# Nanobody mutations at the interface with a YhcH/YjgK/YiaL family protein

The target is a YhcH/YjgK/YiaL family protein from a Planctomycetota bacterium.

Target sequence: MILSTLADAHRSAGLHPLFPTVFAWLAAPPALPDGRHALAGDQLAVIVESGVTLPRSAKRLESHRRFIDIQVAVAGGEVMDWAPLAGLAEHTPYHAERDVGFWHDPSNLASVQVRPGWFTIFWPEDAHRPGLHLGSDPAAYRKLVFKIAI

Starting nanobody, numbered sequentially along the chain: QVQLQESGGGLVQAGGSLRLSCTASGRPFSTLDFGWFRQAPGKDREFVAAILSSGSRLDNAGSVKGRFTISRDNAKNTVYLQMNSLKPEDTAVYYCAAWDFSWIIGYEVKFYWGQGTQVTVSS

Predicted complex (target, then binder):
Amino acid sequence: MILSTLADAHRSAGLHPLFPTVFAWLAAPPALPDGRHALAGDQLAVIVESGVTLPRSAKRLESHRRFIDIQVAVAGGEVMDWAPLAGLAEHTPYHAERDVGFWHDPSNLASVQVRPGWFTIFWPEDAHRPGLHLGSDPAAYRKLVFKIAI
Amino acid sequence: QVQLQESGGGLVQAGGSLRLSCTASGRPFSTLDFGWFRQAPGKDREFVAAILSSGSRLDNAGSVKGRFTISRDNAKNTVYLQMNSLKPEDTAVYYCAAWDFSWIIGYEVKFYWGQGTQVTVSS
């Protein structure tokens, strides 16, 4: 799992052959409607997501098997929970078409604030719960979720 | 600056329906996103539903999915919350909120809030 700023994106660009393409795209992002947009066949997509934060009790830890996530905060902020996938108890079995599985919370997990202009990278081994309140109040956010094939 | 005014609250029996309205002024209505939020005494403010400038809708699936529908009428500068199958647990002050997103990465979102309208659901 990585948490960094777009100003320092060059430090992560060497971790996958398509990461330079993602960060170059972010230098001049086109205005796109919410939803999934293919950027390179089935190898790279971006999801434009507008949402409102929820309390932790309303969401579960999730993981992916086929894609790496780069999640970029465009507007507003969120909290994300993180835990290593190894040793988590399965809640919902992996769904291949959606590329998602859900997990019960471990006794300990990390939580990070993600502010506009920051990004996270989640590999398949990174269980995560995005879209959480910073405090007790709901807040609106827009983010870009890049899906990069393993 | 955005000004919001809620209306349509009141007392209703369980199983009943209400429609809340929120009128907006101060900025072009079609460029704004809107949401309904609620707060019961002694509880945190809870997200209920949102409708984006694109017309896309979001809801709080855990508490209200299937019972409450948000809509907007850009010609009337009005957002609605249709509340059906009301339960005593839906008793709260309901707030309308508006926001927008900048295309500049790094934008901090500001909510503009209405004063709220009371909904009371009796058993």

All structures and effects on binding described here come from computational prediction, not from laboratory measurement.

## 1. W103F

In the starting design, which is the first reference, binder W103 in CDR3 rests against target A31. Changing it to phenylalanine is predicted to stabilize the complex greatly. F103 keeps the A31 contact and also reaches target R142, while binder framework residue R45 gains a salt bridge with target D137. The smaller ring may let the nanobody settle more favorably against the target. This design becomes the reference.

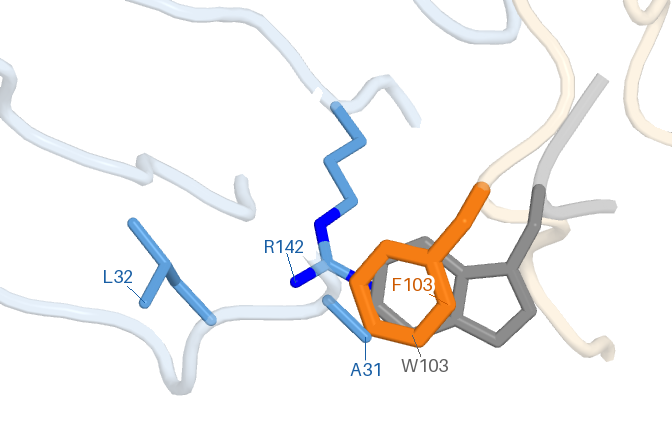
W103F beside target A31, L32 and R142, with the old side chain in gray, the new one in orange and target residues in blue. The close-ups each come from a single predicted structure, whose polar contacts are dashed; the discussion ignores those that don't recur across predictions.

## 2. I105H

Binder I105, also in CDR3, makes hydrophobic contact with target L6 and V74. With histidine here, predicted affinity decreases sharply. The model cannot place the nanobody with confidence, so no new contacts can be assigned. A polar imidazole is probably a poor partner for these aliphatic side chains. I105 is retained.

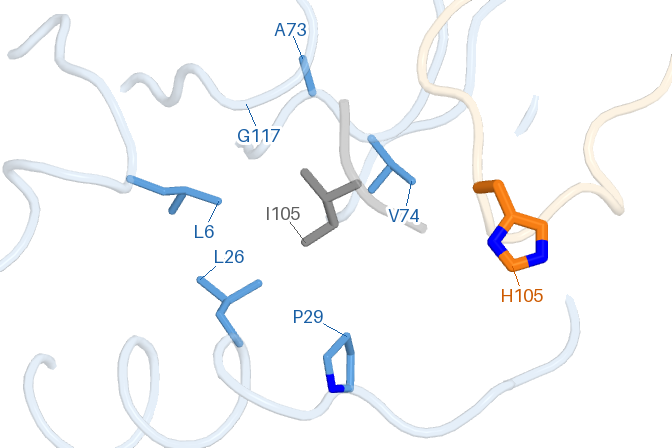
I105H, laid onto the reference pose, near target L6, L26, P29 and V74.

## 3. A50I

Binder A50 in CDR2 only grazes target V52. The mutation to isoleucine is predicted to be very harmful. I50 does contact target G51 and V52, and binder F101 picks up target A75, but three existing contacts disappear: binder L58 with target G51, binder W99 with target V52, and binder F101 with target S50. The added bulk appears to displace neighbors that already fit this strand, and the reference keeps alanine.

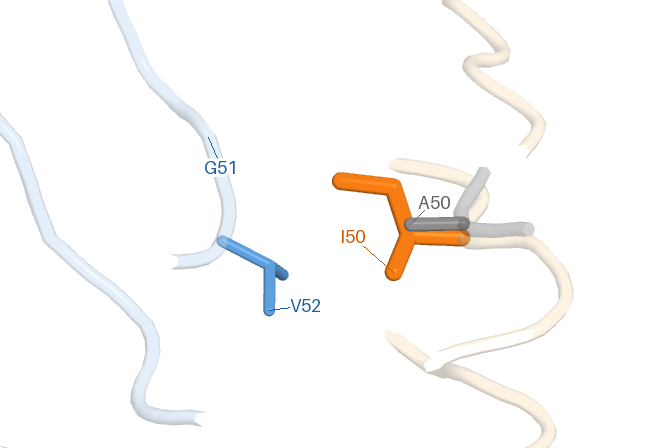
A50I next to target G51 and V52.

## 4. W99V

The indole of binder W99 in CDR3 spans target V52 and A140. The valine design is far inferior by the score, and it yields no reliable binding geometry. Valine is hydrophobic but probably too short to bridge the two target strands that carry these residues. The mutation is discarded.

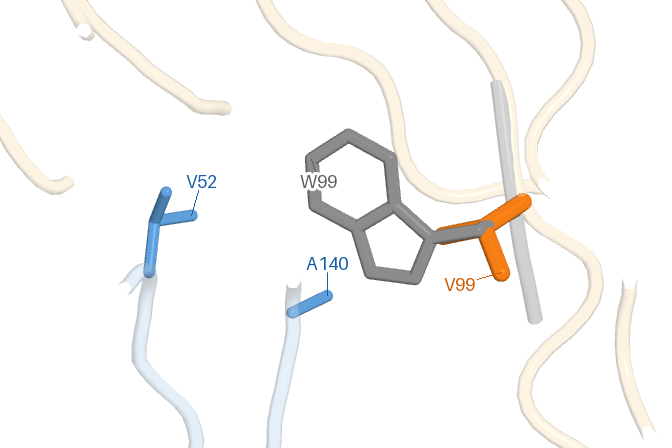
W99V, superimposed on the reference pose, with target V52 and A140.

## 5. Y107I

Binder Y107 in CDR3 forms backbone-to-backbone hydrogen bonds with target V74 and G76 and lies against A75. Isoleucine at this position is predicted to destabilize the complex severely. The hydrogen bonds are lost, leaving I107 only marginally in touch with target V74, A75, G76 and P116, and binder F101 leaves target S50. Although these bonds involve only the main chain, the side chain seems to influence whether the loop lines up to make them. Y107 stays in the reference.

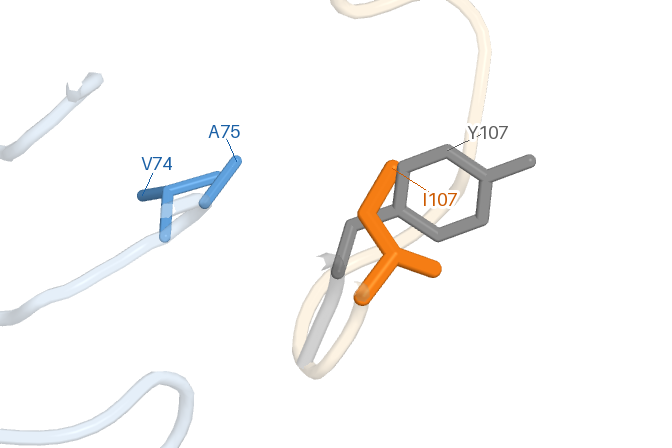
Y107I alongside target V74 and A75.

## 6. E108D

Binder E108 in CDR3 forms a salt bridge with target R115 and contacts P116. Shortening it to aspartate causes a large decrease in predicted affinity. D108 has no salt bridge and merely brushes target G76 and P116, while binder F47 loses a contact with target L54. The charge is unchanged, so the likely problem is reach: one methylene fewer leaves the carboxylate short of the arginine. Glutamate is kept.

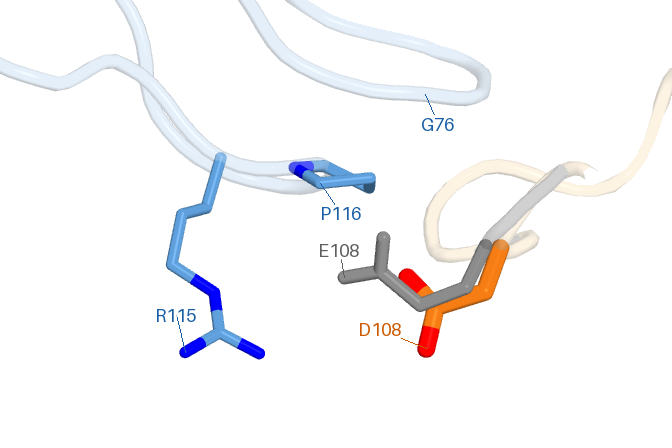
E108D near target G76, R115 and P116.

## 7. F101Y

Binder F101 in CDR3 sits among target S50, A140, Y141 and R142. Adding a hydroxyl to make tyrosine is predicted to be strongly harmful, and the model no longer settles on a dependable pose. In this sequence background the extra polar group may be hard to accommodate, although there are no trustworthy contacts with which to check that idea. The reference is unchanged.

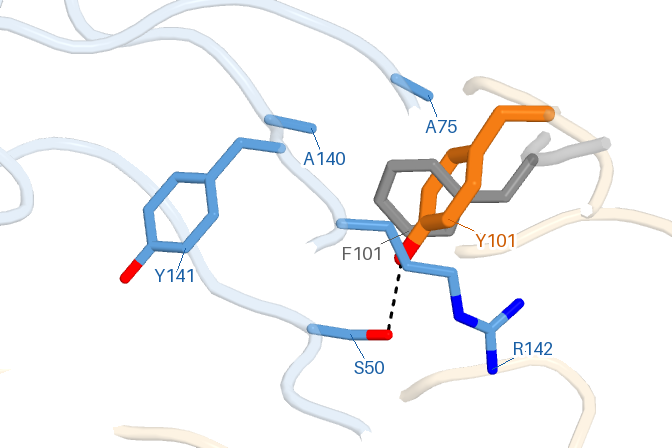
F101Y among target S50, A75, A140, Y141 and R142.

## 8. W99I

This design places isoleucine at binder position 99, where tryptophan touches target V52 and A140. Predicted affinity decreases steeply, and the placement of the nanobody is uncertain. One carbon more than valine does not restore the fit, which suggests that the site needs the broad surface of the indole as well as its hydrophobicity. W99 remains.

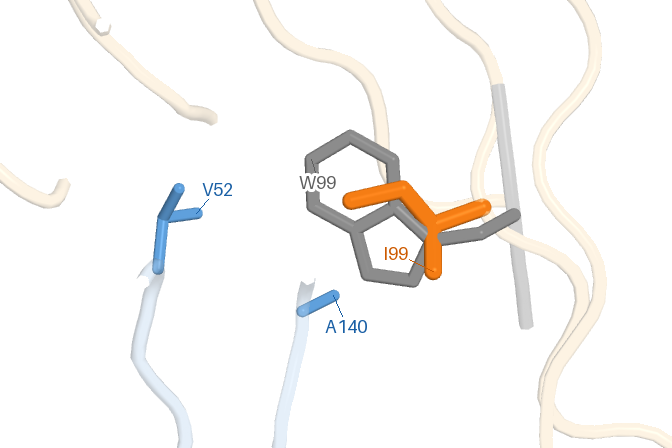
W99I, overlaid on the reference pose, with target V52 and A140.

## 9. L58W

Binder L58 in CDR2 lies over target G51. By the score, the tryptophan design is greatly inferior. W58 keeps G51 and adds target S50, with no losses seen elsewhere, so the contacts do not explain the result. The mutation is not carried forward.

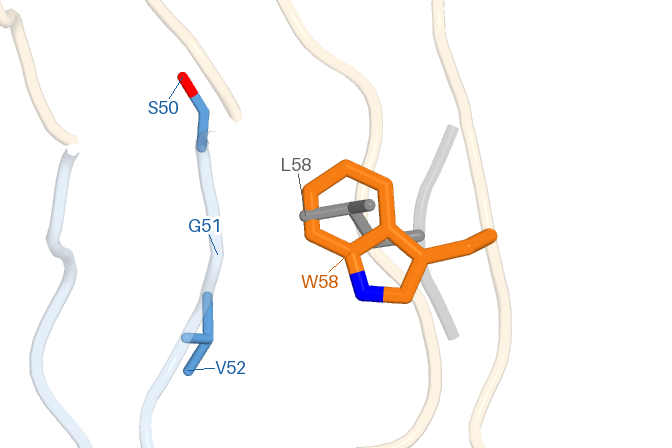
L58W beside target S50, G51 and V52.

## 10. F111M

Binder F111, late in CDR3, contacts target A139 and A140. Replacing it with methionine is predicted to be helpful. M111 holds only A140, and binder F47 loses its contact with target L54, so the gain does not come from additional contacts. A flexible hydrophobic chain may adapt to this small-residue surface more easily than a rigid ring. This design, carrying W103F and F111M, becomes the reference.

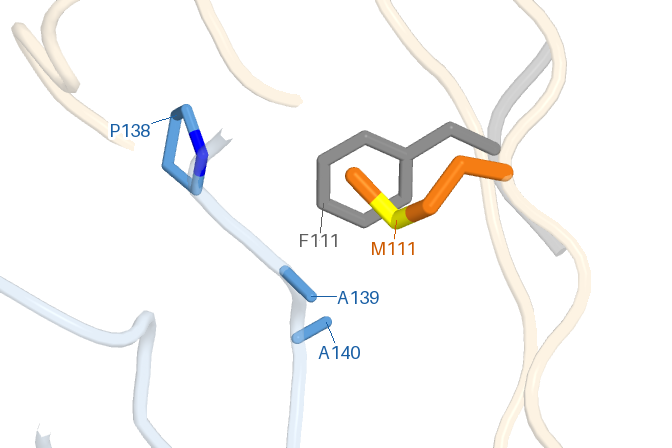
F111M next to target P138, A139 and A140.

## 11. F103W

Binder F103, which touches target A31 and R142, is returned to the original tryptophan with M111 now present. The reversion is predicted to destabilize the complex. W103 contacts target A31, L32, V48 and L144 but not R142, and binder R45 loses its contact with target P138. The larger ring touches more residues yet may shift the rest of the nanobody unfavorably. As in design 1, the prediction favors phenylalanine, which is retained.

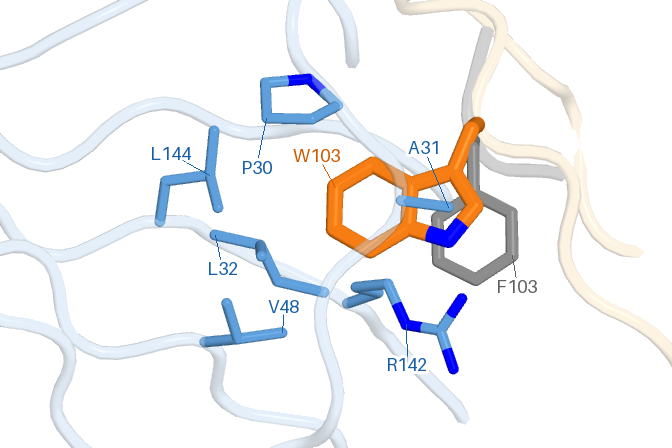
F103W among target A31, L32, V48, R142 and L144.

## 12. D100S and Y107T

Two CDR3 residues change together. Binder D100 has no persistent target contact, whereas binder Y107 touches target A75 and pairs through its backbone with V74 and G76. The double mutant is superior by the score. S100 likewise makes no stable contact, and T107 gives up A75 but preserves the backbone hydrogen bonds to both partners.

The tyrosine ring is therefore dispensable in this background. Threonine and isoleucine are both β-branched, so branching alone is unlikely to explain the loss of these bonds in design 5. Removing the charge at position 100 could also affect the loop, and neither mutation can be credited separately. Both enter the reference.

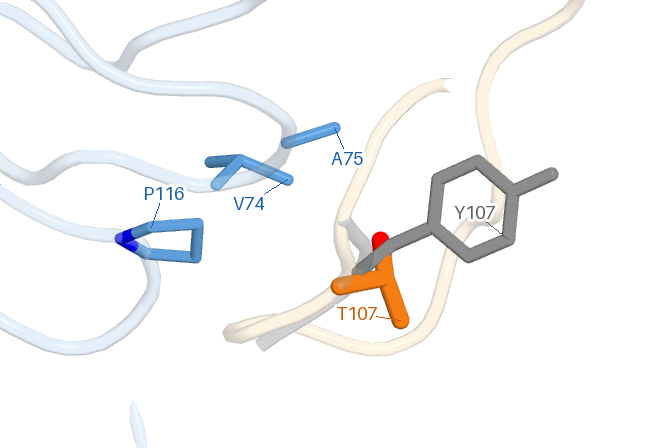
Y107T near target V74, A75 and P116.

## 13. W99T

In the updated reference, binder W99 still bridges target V52 and A140. Threonine here is predicted to be highly harmful, and no credible binding arrangement emerges. Like valine and isoleucine, it probably leaves empty much of the space that the indole fills, and it adds polarity next to two nonpolar residues. Tryptophan is kept.

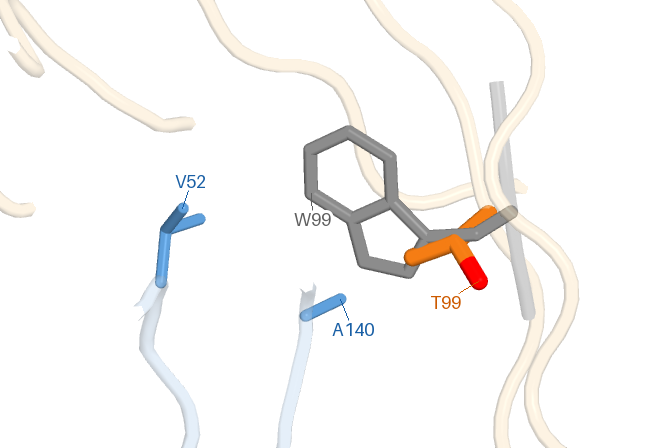
W99T with target V52 and A140.

## 14. V109N

Binder V109 in CDR3 makes a hydrophobic contact with target A75. On mutation to asparagine, predicted affinity decreases greatly. N109 only skims target G76, A139 and A140. Binder F101 moves from target S50 to A75 and gains a backbone hydrogen bond to target R142, which binder F103 also contacts. The amide probably suits the alanine methyl group poorly, and the rearrangement does not appear to compensate. V109 is retained.

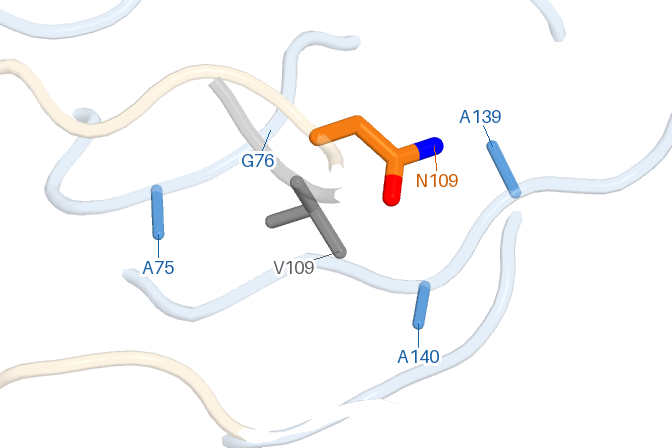
V109N near target A75, G76, A139 and A140.

## 15. L52I and F101Y

Binder L52 in CDR2 lightly touches target D34 and S50, while binder F101 contacts target S50, A140, Y141 and R142. Together, the two mutations are predicted to be harmful. I52 retains only a faint contact with D34. Y101 keeps all four partners and adds a hydrogen bond to the backbone of target G51. Binder F103, V109 and M111 also gain contacts with target R142, A140 and A139, respectively.

Unlike in design 7, tyrosine is accommodated here, but the background differs at several positions, so L52I cannot be credited with that. The contacts do not account for the poorer outcome, though the cost of burying a hydroxyl might offset its new bond. Neither mutation is adopted.

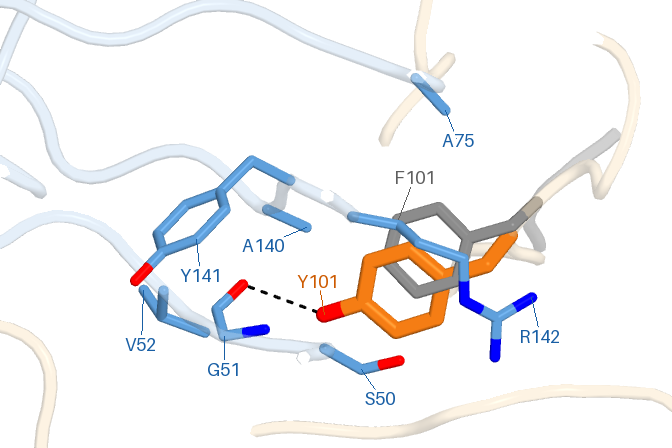
F101Y among target S50, G51, A140, Y141 and R142.

## 16. L52Q and F101D

The same two binder positions receive polar residues, replacing the light contact of L52 with target D34 and S50 and the ring of F101 against target S50, A140, Y141 and R142. This pair is predicted to destabilize the complex strongly. Q52 hydrogen-bonds to D34 and S50, D101 makes a backbone hydrogen bond to R142, and binder F103 also reaches R142. However, the ring contacts vanish, binder R45 loses its salt bridge with target D137, and binder L58 leaves target G51. The new polar bonds probably cannot replace the buried aromatic surface, although the two mutations are not separated here. The reference stands.

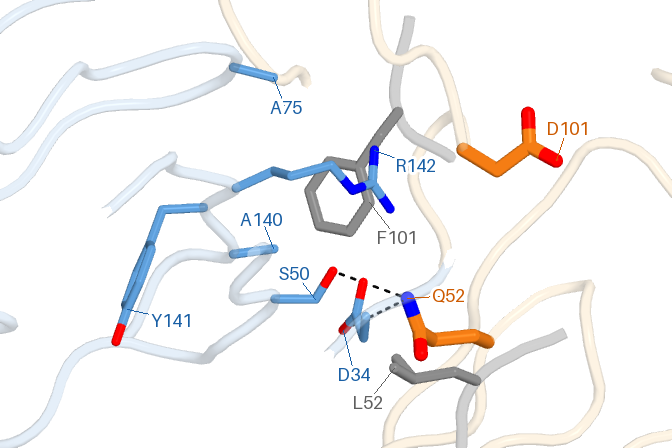
F101D and L52Q with target D34, S50, A140, Y141 and R142.

## Final design

The best overall is design 12, which carries D100S, W103F, Y107T and F111M. It is far superior to the starting nanobody by the score, and its interface is predicted with confidence.

Final sequence: QVQLQESGGGLVQAGGSLRLSCTASGRPFSTLDFGWFRQAPGKDREFVAAILSSGSRLDNAGSVKGRFTISRDNAKNTVYLQMNSLKPEDTAVYYCAAWSFSFIIGTEVKMYWGQGTQVTVSS

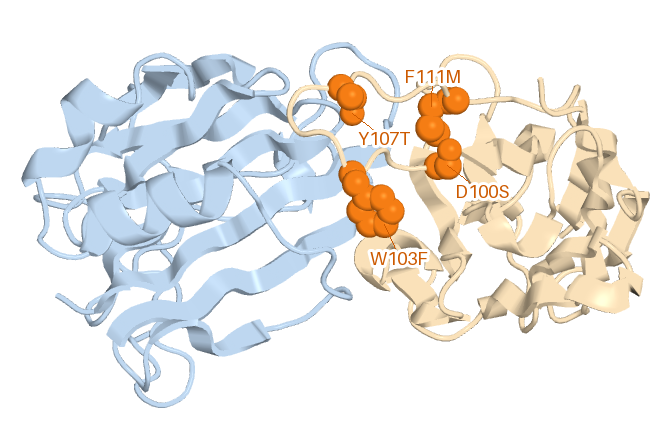
The final complex, with the target in pale blue, the binder in pale orange and the side chains that differ from the start as orange spheres.

## What the target favors in a binder

The predictions favor an interface carried mainly by CDR3, with tryptophan at binder position 99 across target V52 and A140, and phenylalanine at 101 against target S50 and A140 to R142. Phenylalanine is preferred to tryptophan at 103, beside target A31, and methionine to phenylalanine at 111, beside target A140. Aliphatic residues suit binder 105, near target P29 and V74, and binder 109, on target A75.

Among polar interactions, the predictions favor backbone pairing of binder G106 and T107 with the target's V74 to G76 segment, and a glutamate at 108 long enough to reach target R115. The framework contributes too: binder R45 forms a salt bridge with target D137, and binder F37 and F47 cover target V52.

The models disfavor smaller side chains at binder 99, the polar replacements tried at 101, 105 and 109, isoleucine at 107, aspartate at 108, and added bulk at 50 and 58. Extra contacts or hydrogen bonds are not in themselves a sign of higher predicted affinity, especially when they displace interactions that already fit.